The target is YajD, a putative HNH nuclease from Bacillales, represented by this sequence: MLLKICRCGKTVPMEQGMCEACTLIAEERRKQRHRDYKAKRTDTDNQKFYNSKPWRVTRARVKDRDNGLCQLCWSENKVKPMNTVHHIIPLEENNRLALVRSNLISLCEKCHQKVHKLYDVRTEKFNIQKKLRSLIG

The starting design is a 67-residue minibinder: MSAARRRMAREIRRRIRALVEELQRLENENEEEEEDPSGDQGESSEIEERLEEEIRELPRLLRALLA

Folding the sequences together gives this model.
Amino acid sequence: MLLKICRCGKTVPMEQGMCEACTLIAEERRKQRHRDYKAKRTDTDNQKFYNSKPWRVTRARVKDRDNGLCQLCWSENKVKPMNTVHHIIPLEENNRLALVRSNLISLCEKCHQKVHKLYDVRTEKFNIQKKLRSLIG
Amino acid sequence: MSAARRRMAREIRRRIRALVEELQRLENENEEEEEDPSGDQGESSEIEERLEEEIRELPRLLRALLA
Repeated sequence: MLLKICRCGKTVPMEQGMCEACTLIAEERRKQRHRDYKAKRTDTDNQKFYNSKPWRVTRARVKDRDNGLCQLCWSENKVKPMNTVHHIIPLEENNRLALVRSNLISLCEKCHQKVHKLYDVRTEKFNIQKKLRSLIG
Repeated sequence: MSAARRRMAREIRRRIRALVEELQRLENENEEEEEDPSGDQGESSEIEERLEEEIRELPRLLRALLA
């Protein structure tokens, strides 16, 4: 049986190529590189969407509908200029709703951050999405 | 709804947008002033309060007009 030396110095059969420990390490590094690639590609796709002309036109229409005000603050009788147009159902969950105005609502930065935190808990996400939809005209 | 009411509603919406834009500019200026030491926040806050009160009133007027 022909033998060779693995990168780590262990002797293995020639047909195997690497010892079992090095094989497991290489496999985990390959999985990590794949996860990193997917995350980077998704972030780039989002940047392309938010820089697109259809989005800019849709955002302007939603801002006009909402009078440039945060709609959560407005529901509490508070006046606060909007900062962003929020997707009630996120892009990654359903990109067919990306430009649907009934899925879009104007929020100030503080409310947008609060809503993001609520999305981390399934029950609270469902409740806030229902409230946000009820505020759209 | 009459054409006169439609024109008035459009003008009220235009006024709301103009006031909200002014409020946004003042909020941006306050963020820049926070980078510099300043003890005079009272005048900017008073102006913002007046804008906020007017912005609060105009949507109520708009709702009454369209009801």

The site centers on a target loop that presents Asn77, Val79, Lys80 and Pro81, with target Leu69 and Trp74 nearby. From the binder's first helix, Val20, Leu23, Gln24 and Glu27 gather around target Pro81. From its second, Glu52, Ile55 and Arg56 surround target Val79, while Pro59 meets target Trp74. All structures and binding outcomes described here are computed rather than measured.

Each design is compared with the baseline, the best design so far. Mutations are always in the binder, and target residues are marked as such.

The first design has alanine in place of both Gln24 and Glu52, and is predicted to be tolerated. Ala24 still touches target Pro81, and Ala52 target Val79, which suggests that neither contact needs a polar tip. With no gain, the baseline stays.

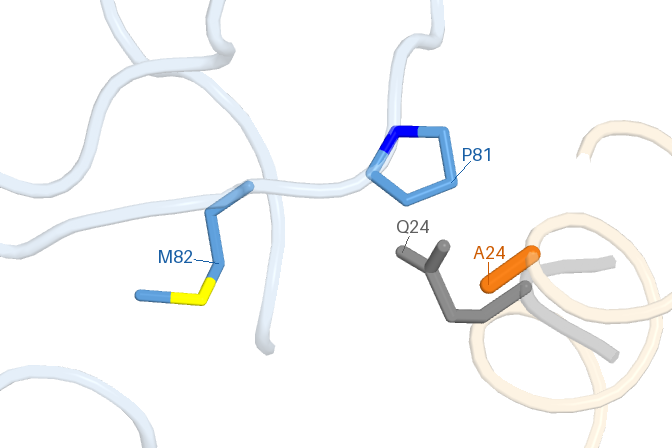
Alanine in place of Gln24 beside target Pro81 and Met82, with the old side chain gray, the new one orange and target residues blue. In every panel, a dashed line is a polar contact in that particular model; the description keeps to bonds found in a majority of the models.

With arginine in place of Asp36 and lysine in place of Ser45, the design ranks about the same. Position 36 lies in a loop and position 45 in the second helix. Neither holds a lasting contact before or after, so the added positive charge seems to find no partner. Neither mutation is kept.

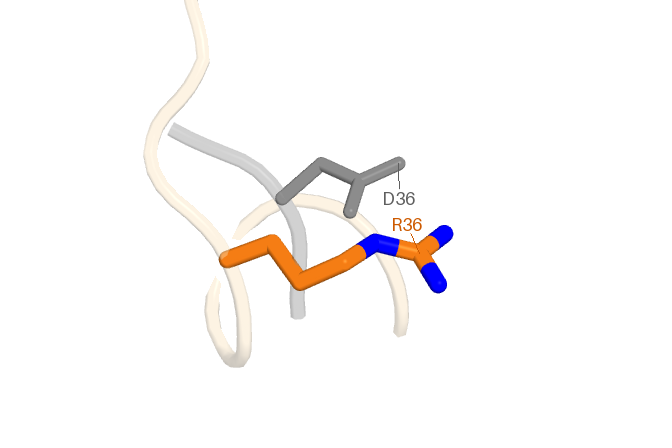
Arginine in place of Asp36, with no target residue near enough to draw.

Asparagine in place of Leu23, with isoleucine in place of Arg56, is predicted to be damaging. The original residues rest on target Pro81 and Val79, respectively, but the variant has no reliable placement. A polar amide may cover proline poorly, and isoleucine lacks arginine's reach. Either could be responsible.

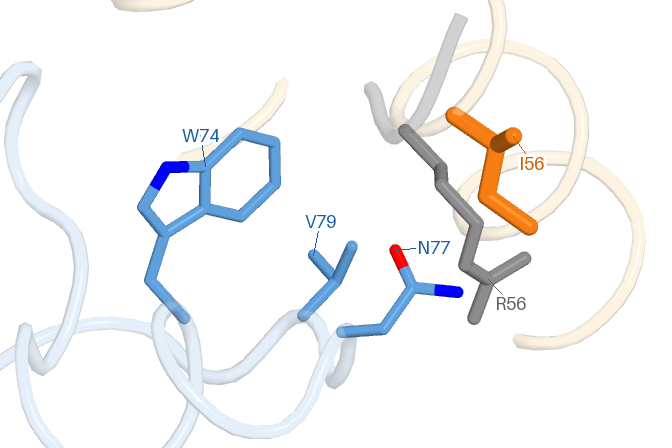
Isoleucine in place of Arg56, overlaid on the baseline pose near target Trp74, Asn77 and Val79.

Next come aspartate in place of Arg17 and glutamate in place of Val20, a pair that ranks worse. Arg17 only grazes target Asp64, whereas Val20 nestles against target Leu69 and Pro81. The new contacts are uncertain, but one carboxylate might repel the target aspartate, and the other would be costly to bury against nonpolar groups.

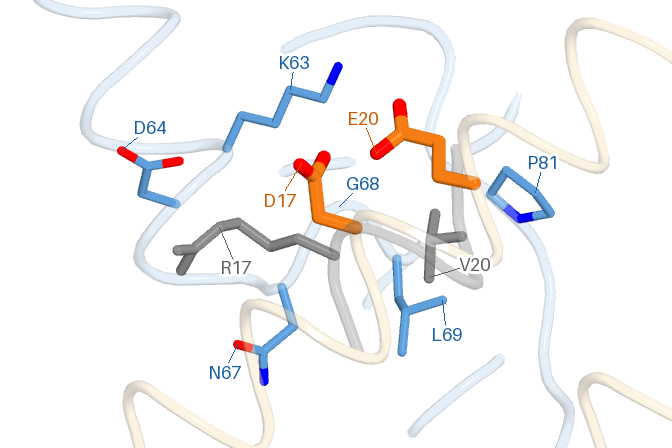
Glutamate in place of Val20 and aspartate in place of Arg17, overlaid on the baseline pose near target Asp64, Leu69 and Pro81.

Combining aspartate in place of Arg17 with histidine in place of Arg56 is also computed to be unfavorable. The arginines lie by target Asp64 and Val79, and no dependable complex emerges without them. Asp17 may be a liability shared with the previous design, though histidine could also fit poorly where a flexible chain lay.

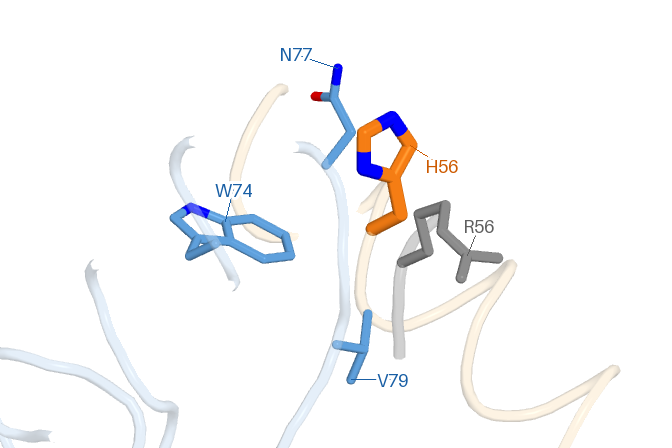
Histidine in place of Arg56, with target Trp74, Asn77 and Val79.

A design with phenylalanine in place of Leu23 and tyrosine in place of Arg60 ranks worse. In the baseline, Leu23 contacts target Pro81 and Arg60 hydrogen-bonds to target Asn77. Aromatic bulk or loss of that bond could matter, but the variant's position is too uncertain to tell.

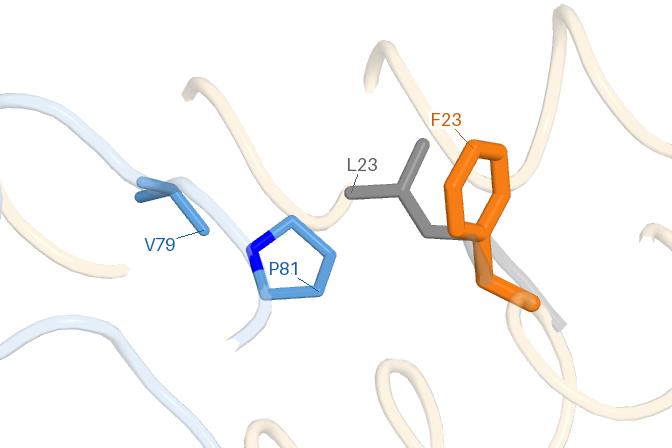
Phenylalanine in place of Leu23, with target Val79 and Pro81.

Phenylalanine in place of Glu27, together with valine in place of Ile55, is predicted to be damaging. Phenylalanine cannot reproduce Glu27's salt bridge to target Lys80, and valine offers less surface than isoleucine to target Leu69 and Val79. Both explanations are inferences, since the variant settles into no clear arrangement on the target.

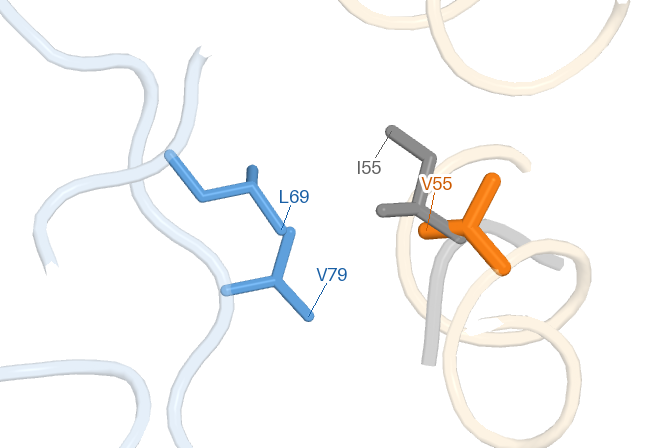
Valine in place of Ile55, overlaid on the baseline pose near target Leu69 and Val79.

Methionine in place of Glu27 and glutamine in place of Glu52 leave the ranking essentially unchanged. Met27 gives up the salt bridge but lies against target Lys80 and Pro81, while Gln52 keeps the contact with target Val79. Nonpolar packing may compensate for the lost charge pair. The starting design remains the baseline.

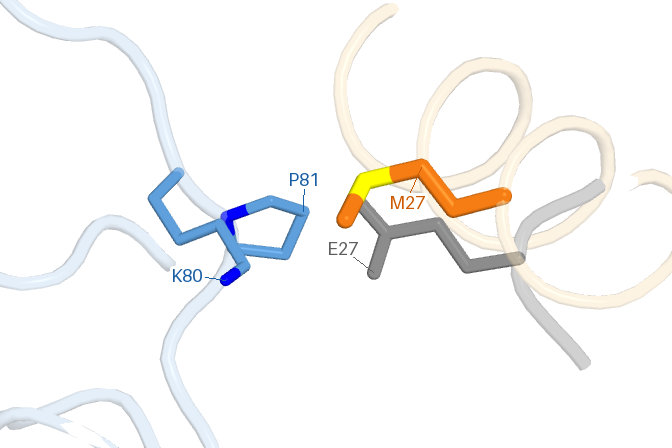
Methionine in place of Glu27, with target Lys80 and Pro81.

With lysine in place of Arg13 and glutamine in place of Arg63, the design ranks better. Arg13, in the first helix, only brushes target Asn67, whereas Lys13 hydrogen-bonds to it and to the backbone of target Asp64. Lysine's compact charged tip may suit this polar edge. Position 63 makes no steady contact either way, so Lys13 is the likelier contributor, although it is not tested alone. Both mutations enter the baseline.

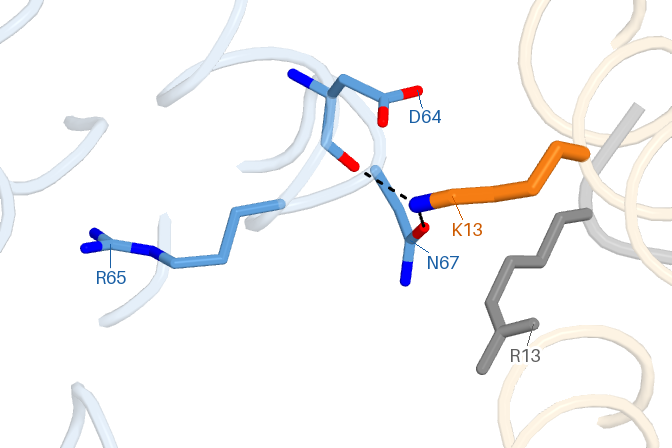
Lysine in place of Arg13, with target Asp64, Arg65 and Asn67.

Arginine in place of Lys13, with methionine in place of Gln24, is computed to be strongly unfavorable. The pair removes the lysine that bonds to target Asp64 and Asn67 and alters a contact with target Pro81, leaving no trustworthy pose. Because the starting design forms an interface with Arg13, the reversal may not explain the whole loss.

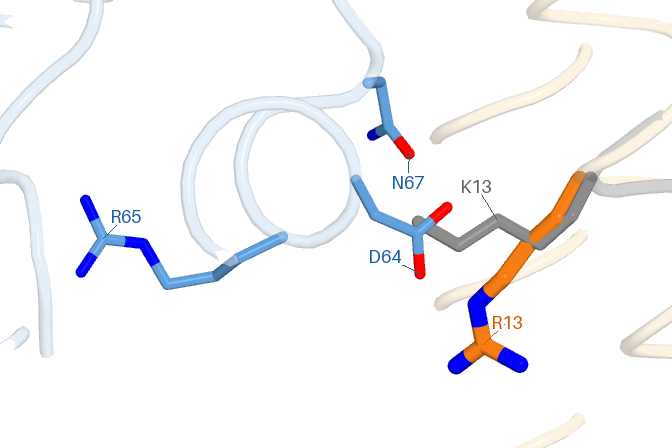
Arginine in place of Lys13, with target Asp64, Arg65 and Asn67.

Serine in place of both Ile16 and Arg60 ranks far worse. In this baseline, Ile16 leans on target Asn67, and Arg60 only skims target Asn77. The variant cannot be placed with confidence. Serine has little reach and favors helices less than either residue, so both packing and helix stability may suffer.

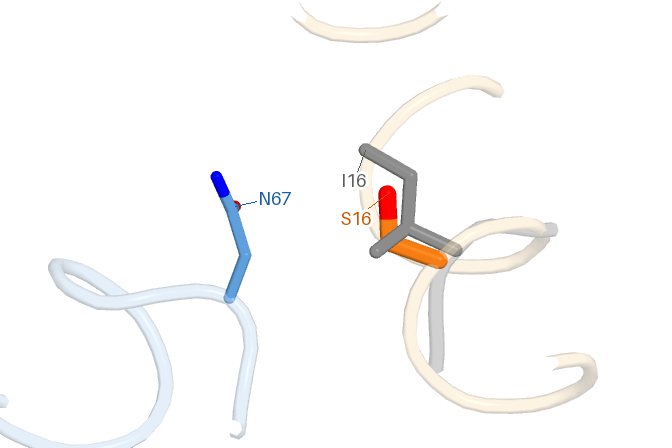
Serine in place of Ile16, overlaid on the baseline pose near target Asn67.

Aspartate in place of Leu23 and alanine in place of Pro59 are predicted to be severely damaging together. The old side chains touch target Pro81 and Trp74, respectively, and the new contacts are unresolved. A charge against the target's proline ring is a plausible cost, though alanine may also cover the tryptophan too thinly.

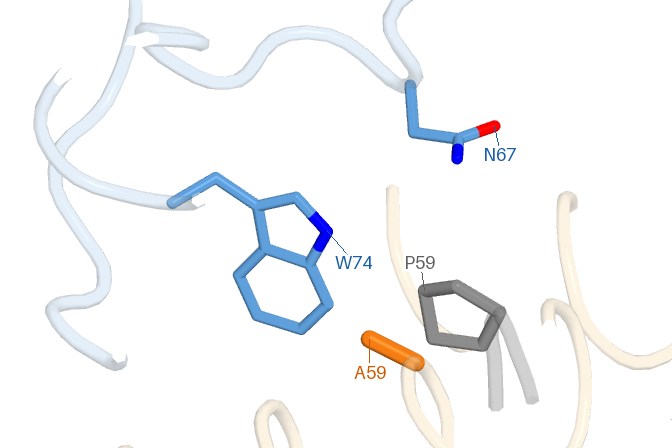
Alanine in place of Pro59, with target Asn67 and Trp74.

The next design, with asparagine in place of Gln24 and glutamine in place of Arg56, ranks far worse. Contacts with target Pro81 and Val79 give way to an uncertain pose. Since position 24 accepts alanine earlier, suspicion falls on the lost length and charge at 56, although asparagine is also a poor helix former.

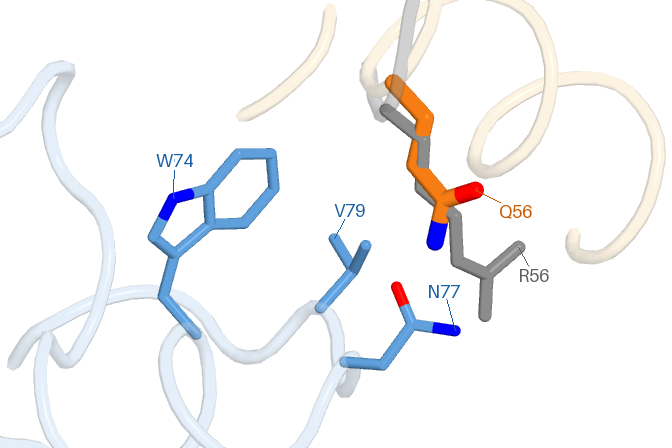
Glutamine in place of Arg56, overlaid on the baseline pose near target Trp74, Asn77 and Val79.

Pairing methionine in place of Glu27 with leucine in place of Arg56 is computed to be unfavorable. The old residues engage target Lys80, Pro81 and Val79, and the variant yields no convincing complex. Met27 is tolerated on the earlier baseline, which points toward Leu56 and suggests that hydrophobicity alone is insufficient there.

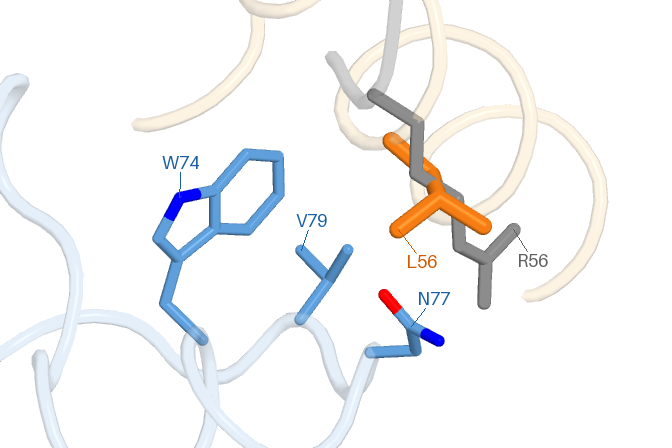
Leucine in place of Arg56, with target Trp74, Asn77 and Val79.

With valine in place of both Pro59 and Leu65, the design ranks far better. Val59 meets target Trp74 as proline did, and position 65 has no steady contact before or after. The contact changes lie elsewhere: Arg56 now lies against target Trp74 and hydrogen-bonds to the backbone of target Asn77, while Lys13 and Ile16 let go of target Asn67.

Proline lacks the amide hydrogen used in helical hydrogen bonding, so valine may regularize the second helix and seat Arg56 better. A contribution from Val65 cannot be excluded. Both mutations join the baseline.

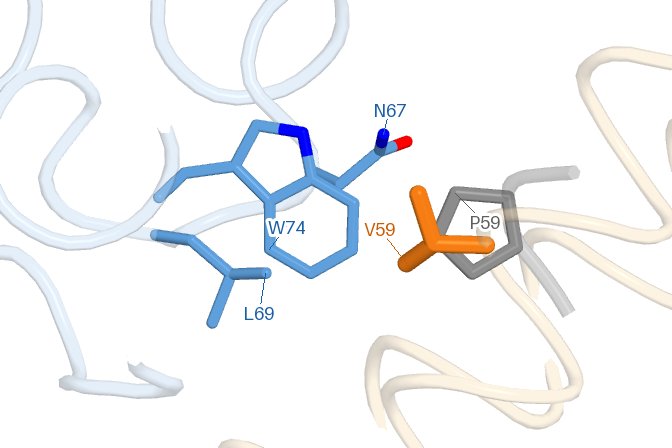
Valine in place of Pro59, with target Asn67, Leu69 and Trp74.

Alanine in place of Gln24, with valine in place of Leu26, is predicted to be tolerated. Ala24 again preserves the contact with target Pro81, suggesting that a small side chain suffices, and position 26 has no regular partner on the target in either form. The baseline is unchanged.

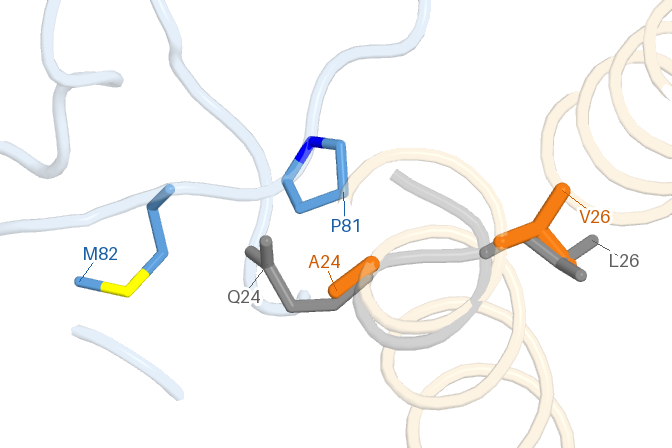
Alanine in place of Gln24 and valine in place of Leu26, with target Pro81 and Met82.

Phenylalanine in place of Leu23 and methionine in place of Ile55 rank about level with the baseline. Phe23 keeps target Pro81 and adds target Val79, while Met55 keeps target Leu69 and Val79 and adds target Trp74. Ile16 regains target Asn67, but Arg56 loses target Val79, so gains and losses may cancel. The pair is not carried forward. The earlier setback with Phe23 may therefore reflect Tyr60 or the different baseline.

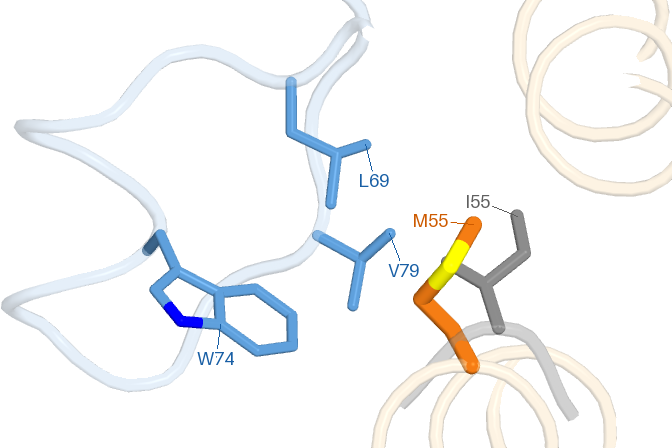
Methionine in place of Ile55, with target Leu69, Trp74 and Val79.

Leucine in place of Glu52, with asparagine in place of Arg56, is computed to be strongly unfavorable. Both original residues touch target Val79, and the variant has no well-defined pose. Asparagine is probably too short to span target Trp74, Val79 and the Asn77 backbone as arginine does, though Leu52 may share the blame.

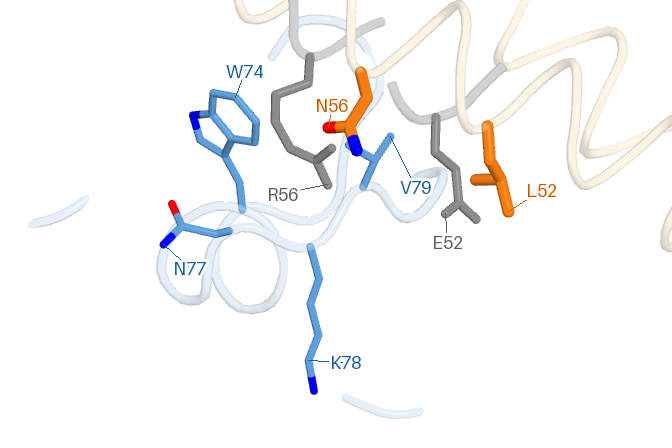
Asparagine in place of Arg56 and leucine in place of Glu52, with target Trp74, Asn77, Lys78 and Val79.

A design with serine in place of Val20 and phenylalanine in place of Arg56 ranks far worse. Where valine sits against target Leu69 and Pro81, Ser20 makes only glancing contact with them and with target Asn67 and Gly68. Phe56 rests on target Trp74, Asn77 and Val79 but lacks arginine's hydrogen bond to the backbone. Thinner packing and the missing bond may both contribute.

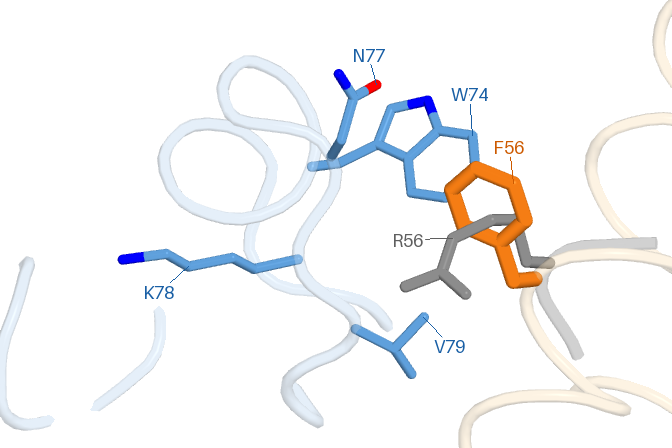
Phenylalanine in place of Arg56, with target Trp74, Asn77, Lys78 and Val79.

The best design overall carries Lys13, Val59, Gln63 and Val65. It ranks far better than the start and has a confidently predicted interface. Its sequence is: MSAARRRMAREIKRRIRALVEELQRLENENEEEEEDPSGDQGESSEIEERLEEEIRELVRLLQAVLA

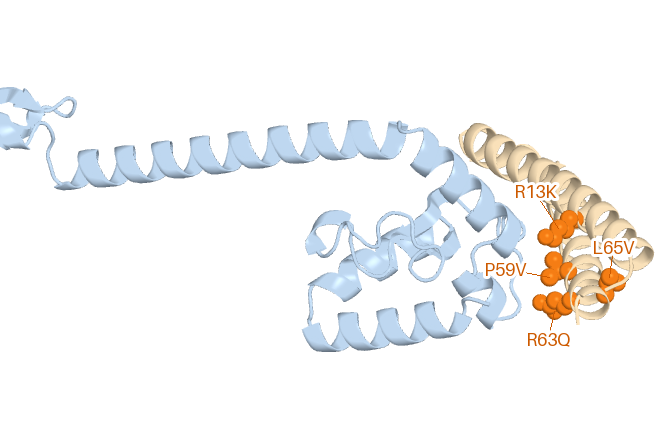
The final complex, with the target pale blue, the binder pale orange and side chains that differ from the start as orange spheres.

The predictions favor a binder that covers target Leu69, Trp74, Val79 and Pro81 with nonpolar side chains: valine at 20, leucine at 23, isoleucine at 55 and valine rather than proline at 59. Phenylalanine at 23 and methionine at 55 are accepted together. Position 56 appears to need arginine, which combines packing with a hydrogen bond to the backbone of target Asn77. Every design that replaces it ranks worse, although each also carries another mutation.

At the edges, the predictions favor lysine at 13, which forms a salt bridge with target Asp64 in the final model. Glu27 pairs with target Lys80 but can yield to methionine, position 24 accepts alanine, and position 52 accepts alanine or glutamine. As far as paired mutations can show, the choices to avoid are polar or charged residues at 20 and 23, aspartate at 17, serine at both 16 and 60, and the loss of Arg56.